User: The target is emfourin, a protealysin inhibitor from an unclassified Zunongwangia: MKIHCAKSGGFMGRLQSCTLELDELNPSENEAFKEVVKKKDLRDENARDSFVYCFSFEENNIPKEINIEESLIQENMQAFIDKVNSKLT

The starting binder is an antibody Fv: VH: QVQLVQSGAEVRKPGASTKVSCKASGYTFTDYAIHWVRQAPGQGLEWMGIIYIYFRRTTYAQKLQGRVTMTRDTSTSTVYMELSSLRSEDTAVYYCARPPDDTTLQLSGLEYWGQGTLVTVSS VL: QSVLTQPSSVSGTPGQRVTISCSGSSSIIDPFGVNWYQQLPGTAPKLLIYGNNNRPSGVPDRFSGSKSGTSASLAISGLQSEDEADYYCAAVDVSVRTYVFGGGTKLTVL

Backbone model:
Amino acid sequence: MKIHCAKSGGFMGRLQSCTLELDELNPSENEAFKEVVKKKDLRDENARDSFVYCFSFEENNIPKEINIEESLIQENMQAFIDKVNSKLT
Amino acid sequence: QVQLVQSGAEVRKPGASTKVSCKASGYTFTDYAIHWVRQAPGQGLEWMGIIYIYFRRTTYAQKLQGRVTMTRDTSTSTVYMELSSLRSEDTAVYYCARPPDDTTLQLSGLEYWGQGTLVTVSS
Amino acid sequence: QSVLTQPSSVSGTPGQRVTISCSGSSSIIDPFGVNWYQQLPGTAPKLLIYGNNNRPSGVPDRFSGSKSGTSASLAISGLQSEDEADYYCAAVDVSVRTYVFGGGTKLTVL
Repeated sequence: MKIHCAKSGGFMGRLQSCTLELDELNPSENEAFKEVVKKKDLRDENARDSFVYCFSFEENNIPKEINIEESLIQENMQAFIDKVNSKLT
Repeated sequence: QVQLVQSGAEVRKPGASTKVSCKASGYTFTDYAIHWVRQAPGQGLEWMGIIYIYFRRTTYAQKLQGRVTMTRDTSTSTVYMELSSLRSEDTAVYYCARPPDDTTLQLSGLEYWGQGTLVTVSS
Repeated sequence: QSVLTQPSSVSGTPGQRVTISCSGSSSIIDPFGVNWYQQLPGTAPKLLIYGNNNRPSGVPDRFSGSKSGTSASLAISGLQSEDEADYYCAAVDVSVRTYVFGGGTKLTVL
């Protein structure tokens, strides 16, 4: 399964992106990804300059997209987010 | 009932700008992105870009980067598409469109469409 | 040039089944599948199929979508004269997060 990752925001509104295969994740990264999949979009109405991560993947043959403001990333997701950041271009 | 109601037809001169509005109703405006699609006379559909309403983020077709700006006003549930430095080939019907009723489907099919706005660019 | 390739036209007779193909690179066709639109003259497009084979509410089940290998297909069974329209496939280029339409197919009902 492919996970398509994007990070947007920052100065000039640049988009960084990468693609991960699910089998590239170590066990802790995989558990962190499962925590991301459980969420609906994480929104912070008080955020002004926050980066937004977008993850696109297929679940039960249906394409899914989840958006998470960086300020709301939870500790149990961090291993996956760190993996994503290491691959973004 | 989900509705997208667009502003009326416009005639513009080359080099001018146009700003088309799309007023949304019948759903929680911030939950869904809005796409813009145009169609020149006798031509196919051309995707222009997407605006994520809550996140205030945009992605534009590479061909239009630098000439198109999409904005929104949450107090009026309205999205705007502005196209600058108009050329005759920008003559088209401009549509706004929204994804299906699932907030995880923002880049999926475009289920709800505005009525279209004809923008004519002529000297 | 569209990155999604459709035949420029197809035809059929009432009651028959027709198919419209859509092909492109696997990097575009495969990640989230193919969407299909019908456009009657002078109207906005209508979504028929999303994610290869999902029908929105109100779309008759005689419209179906499938994907095989490097291409997707829209099938119209029980062809009716009102099905005469332009049909577009579309897909997502997830690497740059953009949407792409095919060039369109004119369906003529003979």

What is the site like?

Model: It spans target strands carrying H4, A6, S17, V52, S56 and P63 to E69, plus the D41 to R43 loop. Numbering is sequential along each chain, and residues marked heavy or light are the antibody's; the rest are the target's. Every structure and binding outcome here is predicted, not measured.

User: Heavy Y52 packs and hydrogen-bonds against E65, while heavy Y54 lies on R43 and bonds to the D44 and E45 backbone. What is the binding outcome of heavy Y52R with Y54Q?

Model: A predicted reduction, so the start remains the current lead. The candidate has no reliable placement. Losing both rings may cost too much packing, but their effects can't be separated.

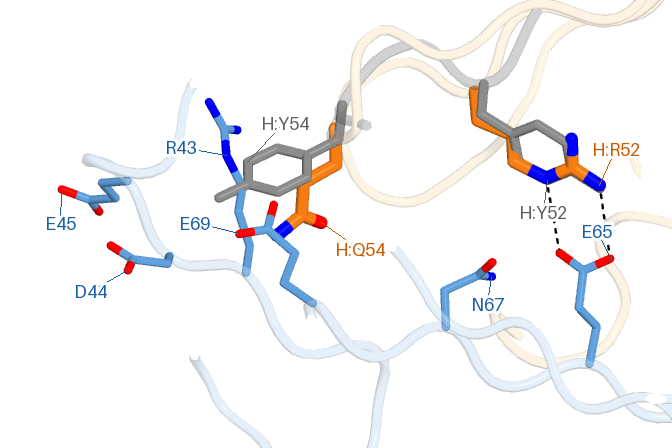
Heavy Y52R and Y54Q near target R43, D44, E45 and E65, with old side chains gray, new ones orange and target residues blue. Here and below, any dashes link polar atoms that lie close in one sampled model; the discussion ignores those that don't recur across predictions.

User: Heavy T104 touches K64 and pairs backbones with E65. Light R97 contacts A6, L15 and C54, hydrogen-bonds to S56 and salt-bridges E65. Evaluate heavy T104S with light R97S: better, worse or equivalent?

Model: A worse binder, as modelled, with no dependable pose. Serine is probably too short to replace the arginine's contacts, though the heavy substitution may contribute.

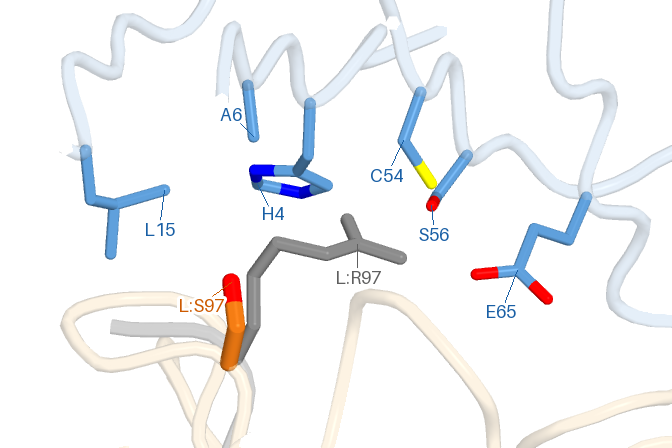
Light R97S beside target A6, L15, C54, S56 and E65.

User: Heavy Y52 and light R97 both engage E65. How would binding shift with heavy Y52R and light R97F?

Model: It is predicted to strengthen, making this the current lead. Heavy R52 takes over the E65 salt bridge, and light F97 covers H4, C5, A6 and S17. Heavy Q106 gains a backbone hydrogen bond with E65, while heavy D102 and T104 lose their contacts. Since Y52R also appears in a losing candidate, the pairing may matter: one arginine still serves E65, and a ring covers the strands.

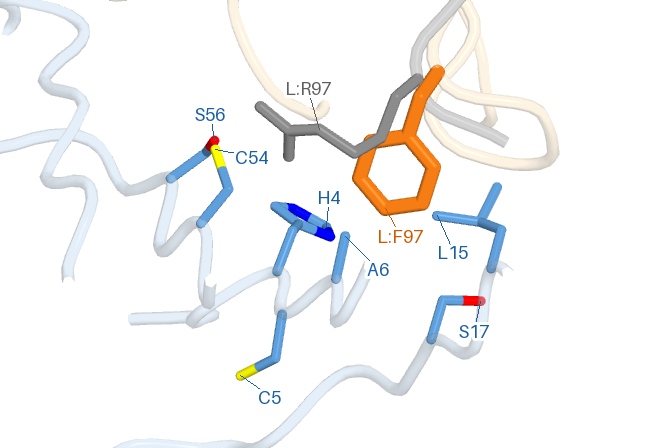
Light R97F among target H4, C5, A6 and S17.

User: Heavy Y54 rests on R43 and E45 with bonds to the backbone, heavy Q106 meets E65, and light N54 has no steady contact. Do heavy Y54H, heavy Q106K and light N54H reduce the hold or firm it?

Model: The predicted hold is reduced. Heavy K106 adds a salt bridge to D41, and light H54 stays uninvolved. Heavy H54 keeps to R43 but loses D44 and E45, and heavy D31's salt bridge to R43 goes. Those losses may outweigh the new charge pair.

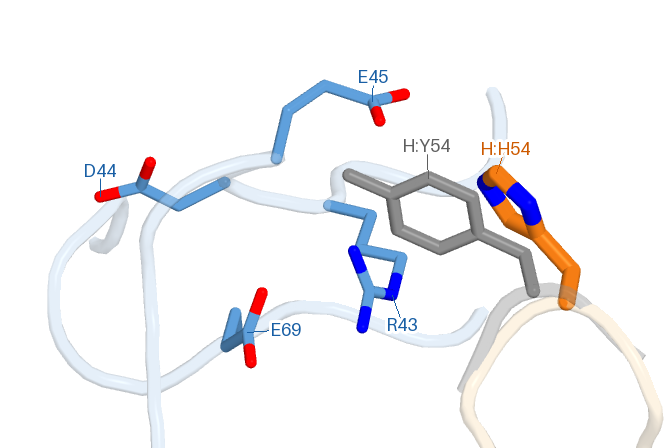
Heavy Y54H near target R43, D44 and E45.

User: Beside heavy Y54, heavy F55 sits among D41, R43, V52, N67 and E69. Heavy L105 touches P63. What is the outcome of heavy Y54F, F55I and L105I?

Model: A large predicted reduction, with no trustworthy pose. Branched isoleucine may fit poorly where a flat ring spans so much surface, but any of these substitutions could be responsible.

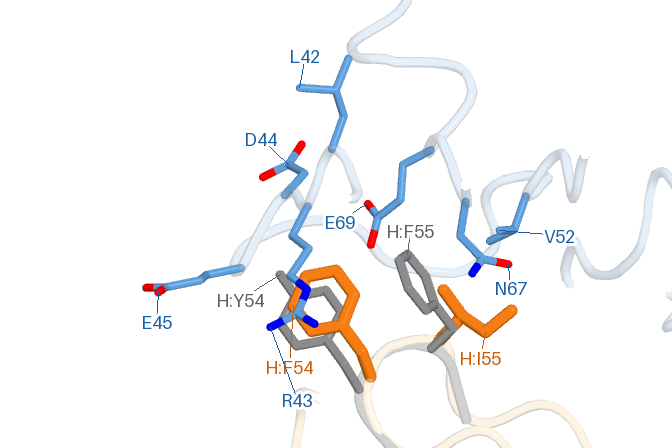
Heavy F55I and Y54F, overlaid on the earlier pose, near target R43, V52, N67 and E69.

User: Heavy T103 grazes P63 and K64, and light F97 covers H4 to A6 and S17. Evaluate heavy T103G with light F97L.

Model: A far worse binder in prediction, and its position is uncertain. Glycine could loosen CDR-H3, and leucine offers less surface than the ring.

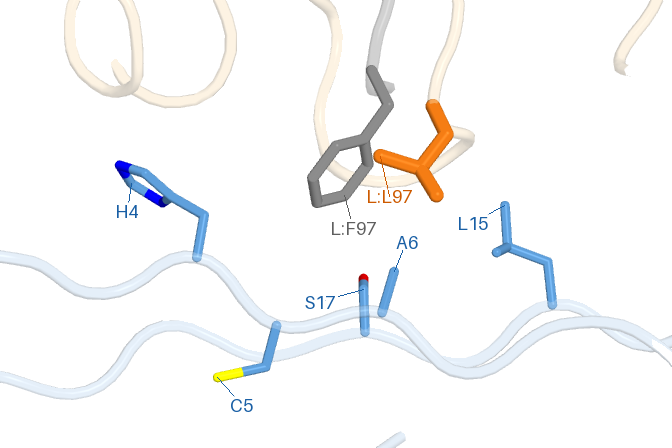
Light F97L beside target H4, C5, A6 and S17.

User: Heavy R52 salt-bridges E65, and heavy R56 only brushes A47. How would binding shift with heavy R52H and R56W?

Model: It is expected to weaken sharply, and no clear pose emerges. Histidine, shorter and mostly neutral, probably can't sustain the salt bridge, and tryptophan may crowd the loop.

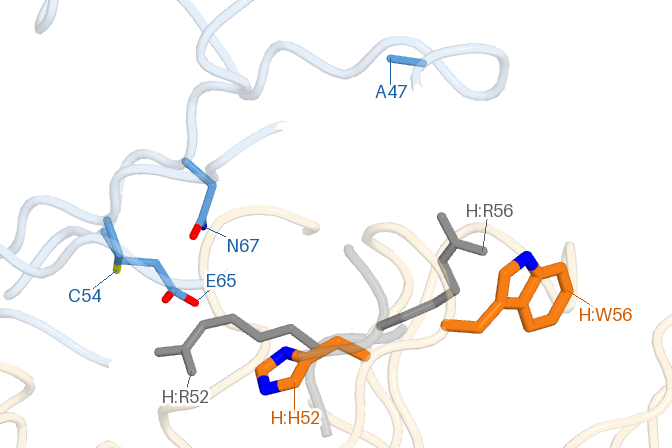
Heavy R52H and R56W near target A47 and E65.

User: Heavy D31 pairs with R43, heavy L105 touches P63, and light F32 lies across H4, S56, F57 and P63. Do heavy D31S, heavy L105T and light F32Y reduce the hold or firm it?

Model: The modelled hold is reduced, and the placement is unreliable. Both residues against P63 become more polar, which may suit that nonpolar ring poorly, and the charge facing R43 disappears too.

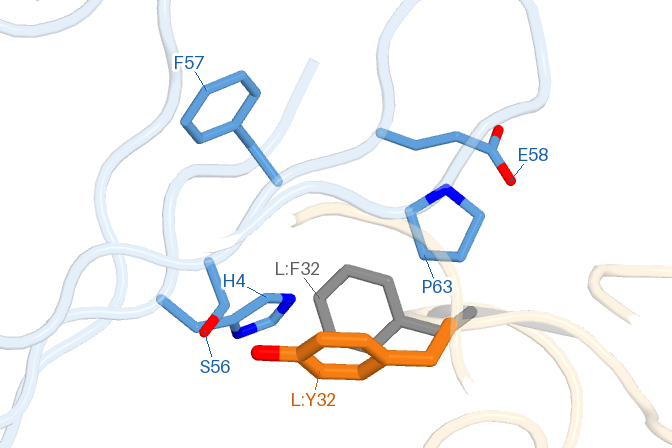
Light F32Y, overlaid on the earlier pose, beside target H4, S56, F57 and P63.

User: Heavy Y32 has no steady contact, heavy R56 skims A47, and heavy R57 touches S8, G9 and V52 and bonds to the S50 backbone. What is the outcome of heavy Y32F, R56G and R57T?

Model: A predicted improvement, and it becomes the current lead. Heavy F32 and G56 make no lasting contact, heavy T57 keeps V52, and light S95 gains a backbone hydrogen bond with S17. Heavy D31's salt bridge and heavy Y54's bonds to D44 and E45 go, so neither looks essential. The contacts don't explain the gain; shedding long, charged side chains may help CDR-H2 settle.

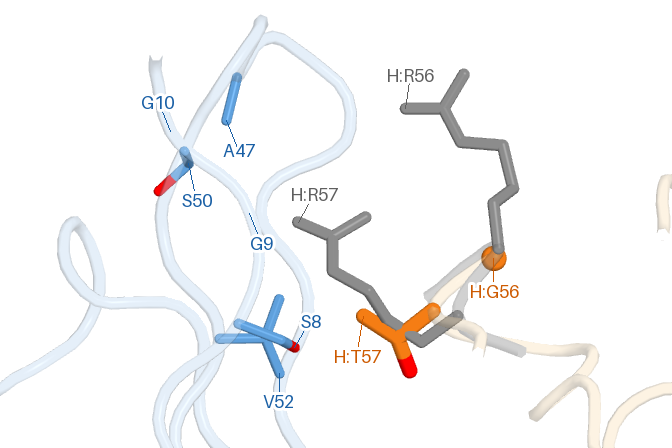
Heavy R57T and R56G near target S8, A47, S50 and V52.

User: Heavy Y54 lies on R43, heavy F55 now also reaches L42, and light V96 grazes L15. Evaluate heavy Y54E and F55N with light V96T.

Model: A far worse binder, by prediction, with no convincing pose. Glutamate could in principle pair with R43, but these polar side chains probably can't replace the rings' packing.

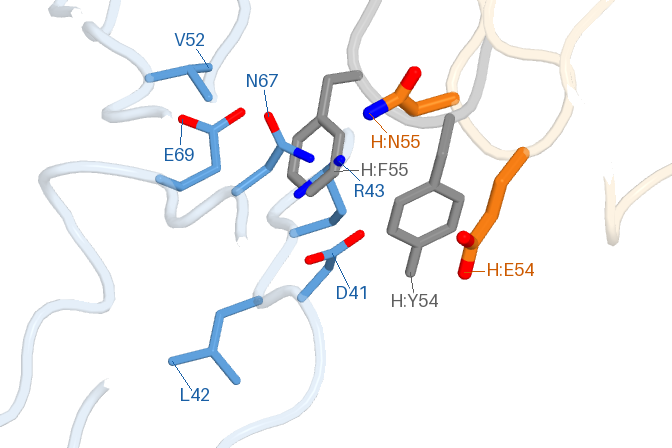
Heavy F55N and Y54E among target D41, L42, R43, V52 and E69.

User: Heavy T103 just reaches P63, and light F97 still covers H4 to A6 and S17. How would binding shift with heavy T103V and light F97L?

Model: It is predicted to stay about level, so the current lead stands. Heavy V103 loses contact, light L97 keeps only A6, and light S95's bond goes. Heavy T57 gains S8 and heavy T104 bonds to the P63 backbone, perhaps compensating. Leucine is tolerable here, which casts suspicion on the earlier heavy T103G, although the background differs.

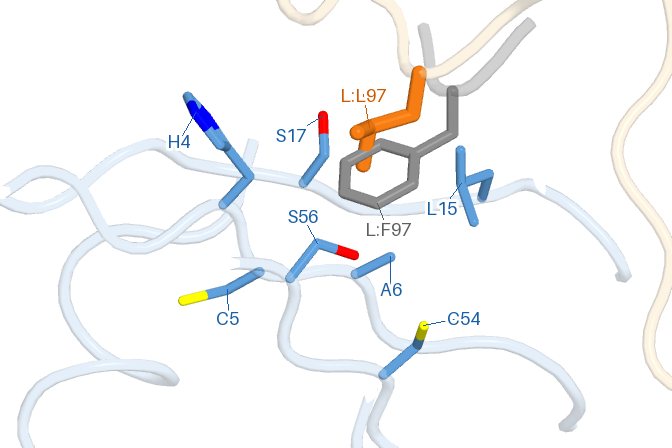
Light F97L near target H4, A6, L15 and S17.

User: Light P31 touches H4, light S95 has its backbone bond with S17, and light F97 lies over both target residues. Do light P31N, S95H and F97V reduce the hold or firm it?

Model: The computed hold is reduced. Light N31 adds a hydrogen bond to H4 and light H95 keeps the backbone bond, but light V97 reaches only A6. So does the tolerated leucine, so valine's smaller size or the loss of proline's rigidity may be the cost.

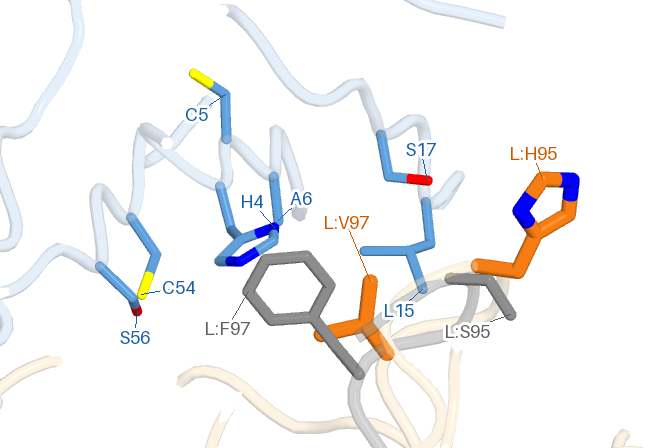
Light F97V and S95H beside target H4, A6 and S17.

User: Heavy L105 rests on P63, and light V96 brushes L15. What is the outcome of heavy L105F with light V96L?

Model: A predicted improvement, carried forward as the current lead. Heavy F105 covers S56 as well as P63, light F32 extends to E58, and light L96 still only brushes L15. Aromatic rings pack well against proline, so heavy F105 is the likelier contributor, though it never appears alone.

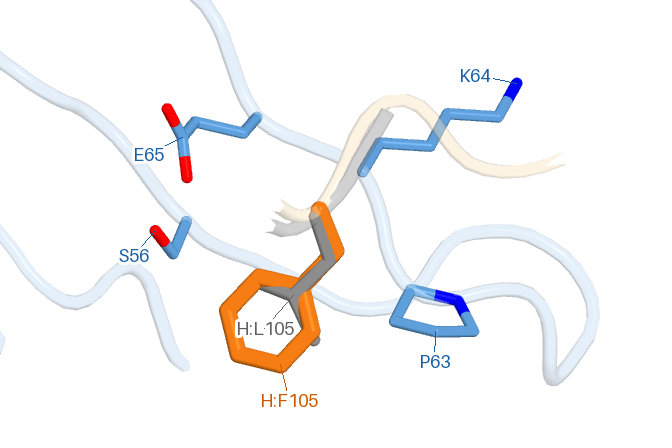
Heavy L105F beside target S56 and P63.

User: Light S95 bonds with S17, and light F97 covers H4 to A6 and S17. Evaluate light S95H with F97Y.

Model: About equivalent in prediction, so neither is kept. Light H95 retains the backbone bond. Light Y97 trades S17 for C54 and hydrogen-bonds to S56 and the H4 and C54 backbone. Those bonds may only repay the cost of taking a hydroxyl out of water.

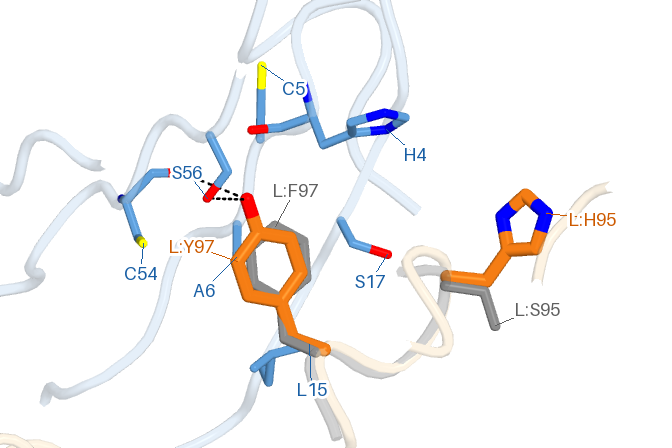
Light F97Y and S95H near target H4, S17, C54 and S56.

User: Heavy F55 sits between the D41 to R43 loop and V52, N67 and E69. Light F32 spans H4, S56 to E58 and P63. How would binding shift with heavy F55M and light F32Y?

Model: It is expected to weaken greatly. The antibody moves: heavy M55 only grazes S8, R43 and V52, light Y32 lands on F11, and light F97 leaves S17. The phenylalanines probably anchor the pose, but their shares can't be separated.

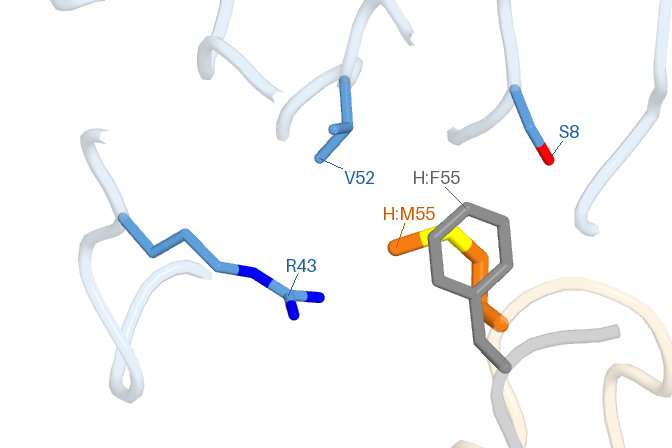
Heavy F55M near target S8, R43 and V52, with the old binder overlaid on the new pose.

User: Heavy Y54 lies on R43, with heavy F55 tucked between the loop and strands. Do heavy Y54D and F55N reduce the hold or firm it?

Model: The predicted hold is greatly reduced, and no pose is dependable. With the light chain unchanged, this points to the ring pair itself, whose surface short polar residues presumably can't supply.

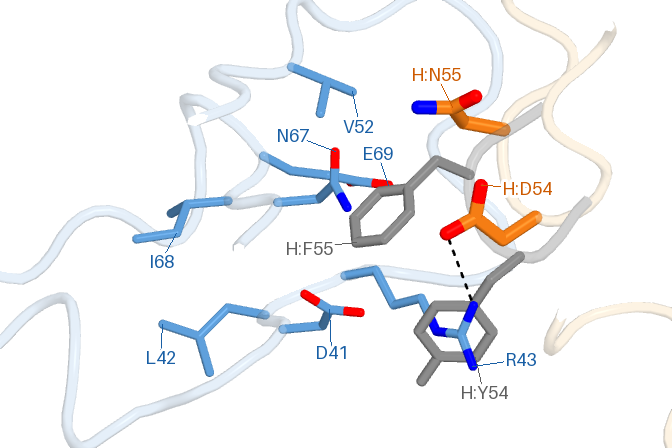
Heavy F55N and Y54D among target D41, R43, V52, N67 and E69.

User: Heavy F55's contacts include acidic D41 and E69, and light S95 bonds with S17. What is the outcome of heavy F55R with light S95H?

Model: A large predicted reduction, without a credible pose. Light S95H also appears in a level candidate, so heavy F55R is the likelier cause. This spot seems to need a nonpolar ring despite the nearby acids.

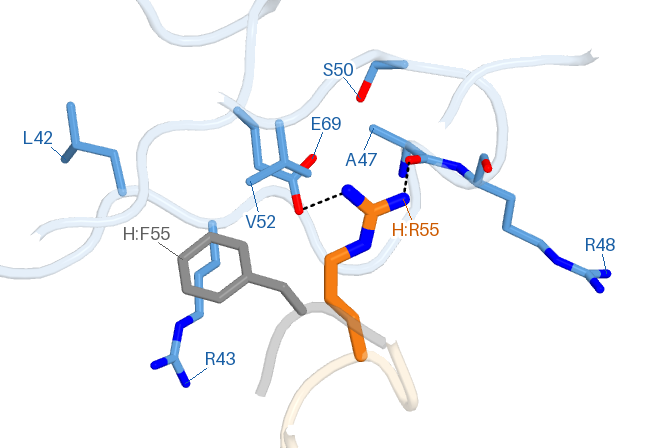
Heavy F55R near target L42, R43, V52 and E69.

User: Which design comes out best?

Model: The one carrying heavy Y32F, Y52R, R56G, R57T and L105F with light R97F and V96L. It is predicted to bind far better than the start, with a confidently modelled interface.

Its sequence is: VH: QVQLVQSGAEVRKPGASTKVSCKASGYTFTDFAIHWVRQAPGQGLEWMGIIRIYFGTTTYAQKLQGRVTMTRDTSTSTVYMELSSLRSEDTAVYYCARPPDDTTFQLSGLEYWGQGTLVTVSS VL: QSVLTQPSSVSGTPGQRVTISCSGSSSIIDPFGVNWYQQLPGTAPKLLIYGNNNRPSGVPDRFSGSKSGTSASLAISGLQSEDEADYYCAAVDVSLFTYVFGGGTKLTVL

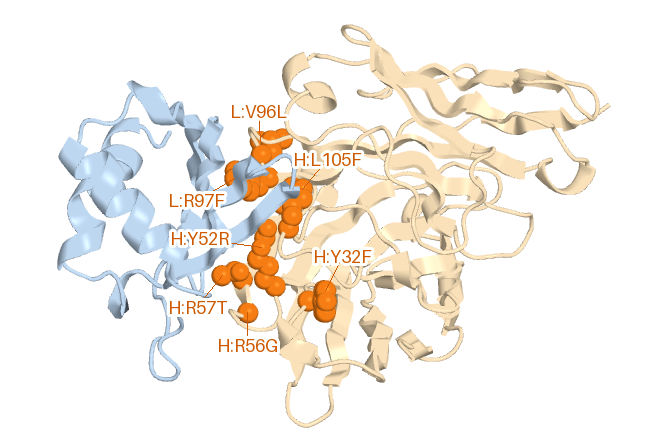
The final complex, with the target pale blue, the binder pale orange and side chains that differ from the start as orange spheres.

User: What does this target want from a binder?

Model: The predictions favor aromatic packing around a charge pair. Heavy F55 fits between the D41 to R43 loop and V52, N67 and E69, with heavy Y54 on R43. Light F32 and heavy F105 cover S56 and P63. Light 97 suits phenylalanine or tyrosine over H4 to A6, with leucine tolerated in one setting. E65 favors an arginine partner at heavy 52, supported by backbone bonds involving heavy T104 and Q106. Heavy 56 and 57 can be small.

The predictions argue against replacing heavy Y54, F55 or light F32, or shortening light 97 to serine or valine, though all that evidence comes from combined substitutions. Avoid trading ring packing for an extra salt bridge or hydrogen bond, since such additions don't reliably improve predicted binding.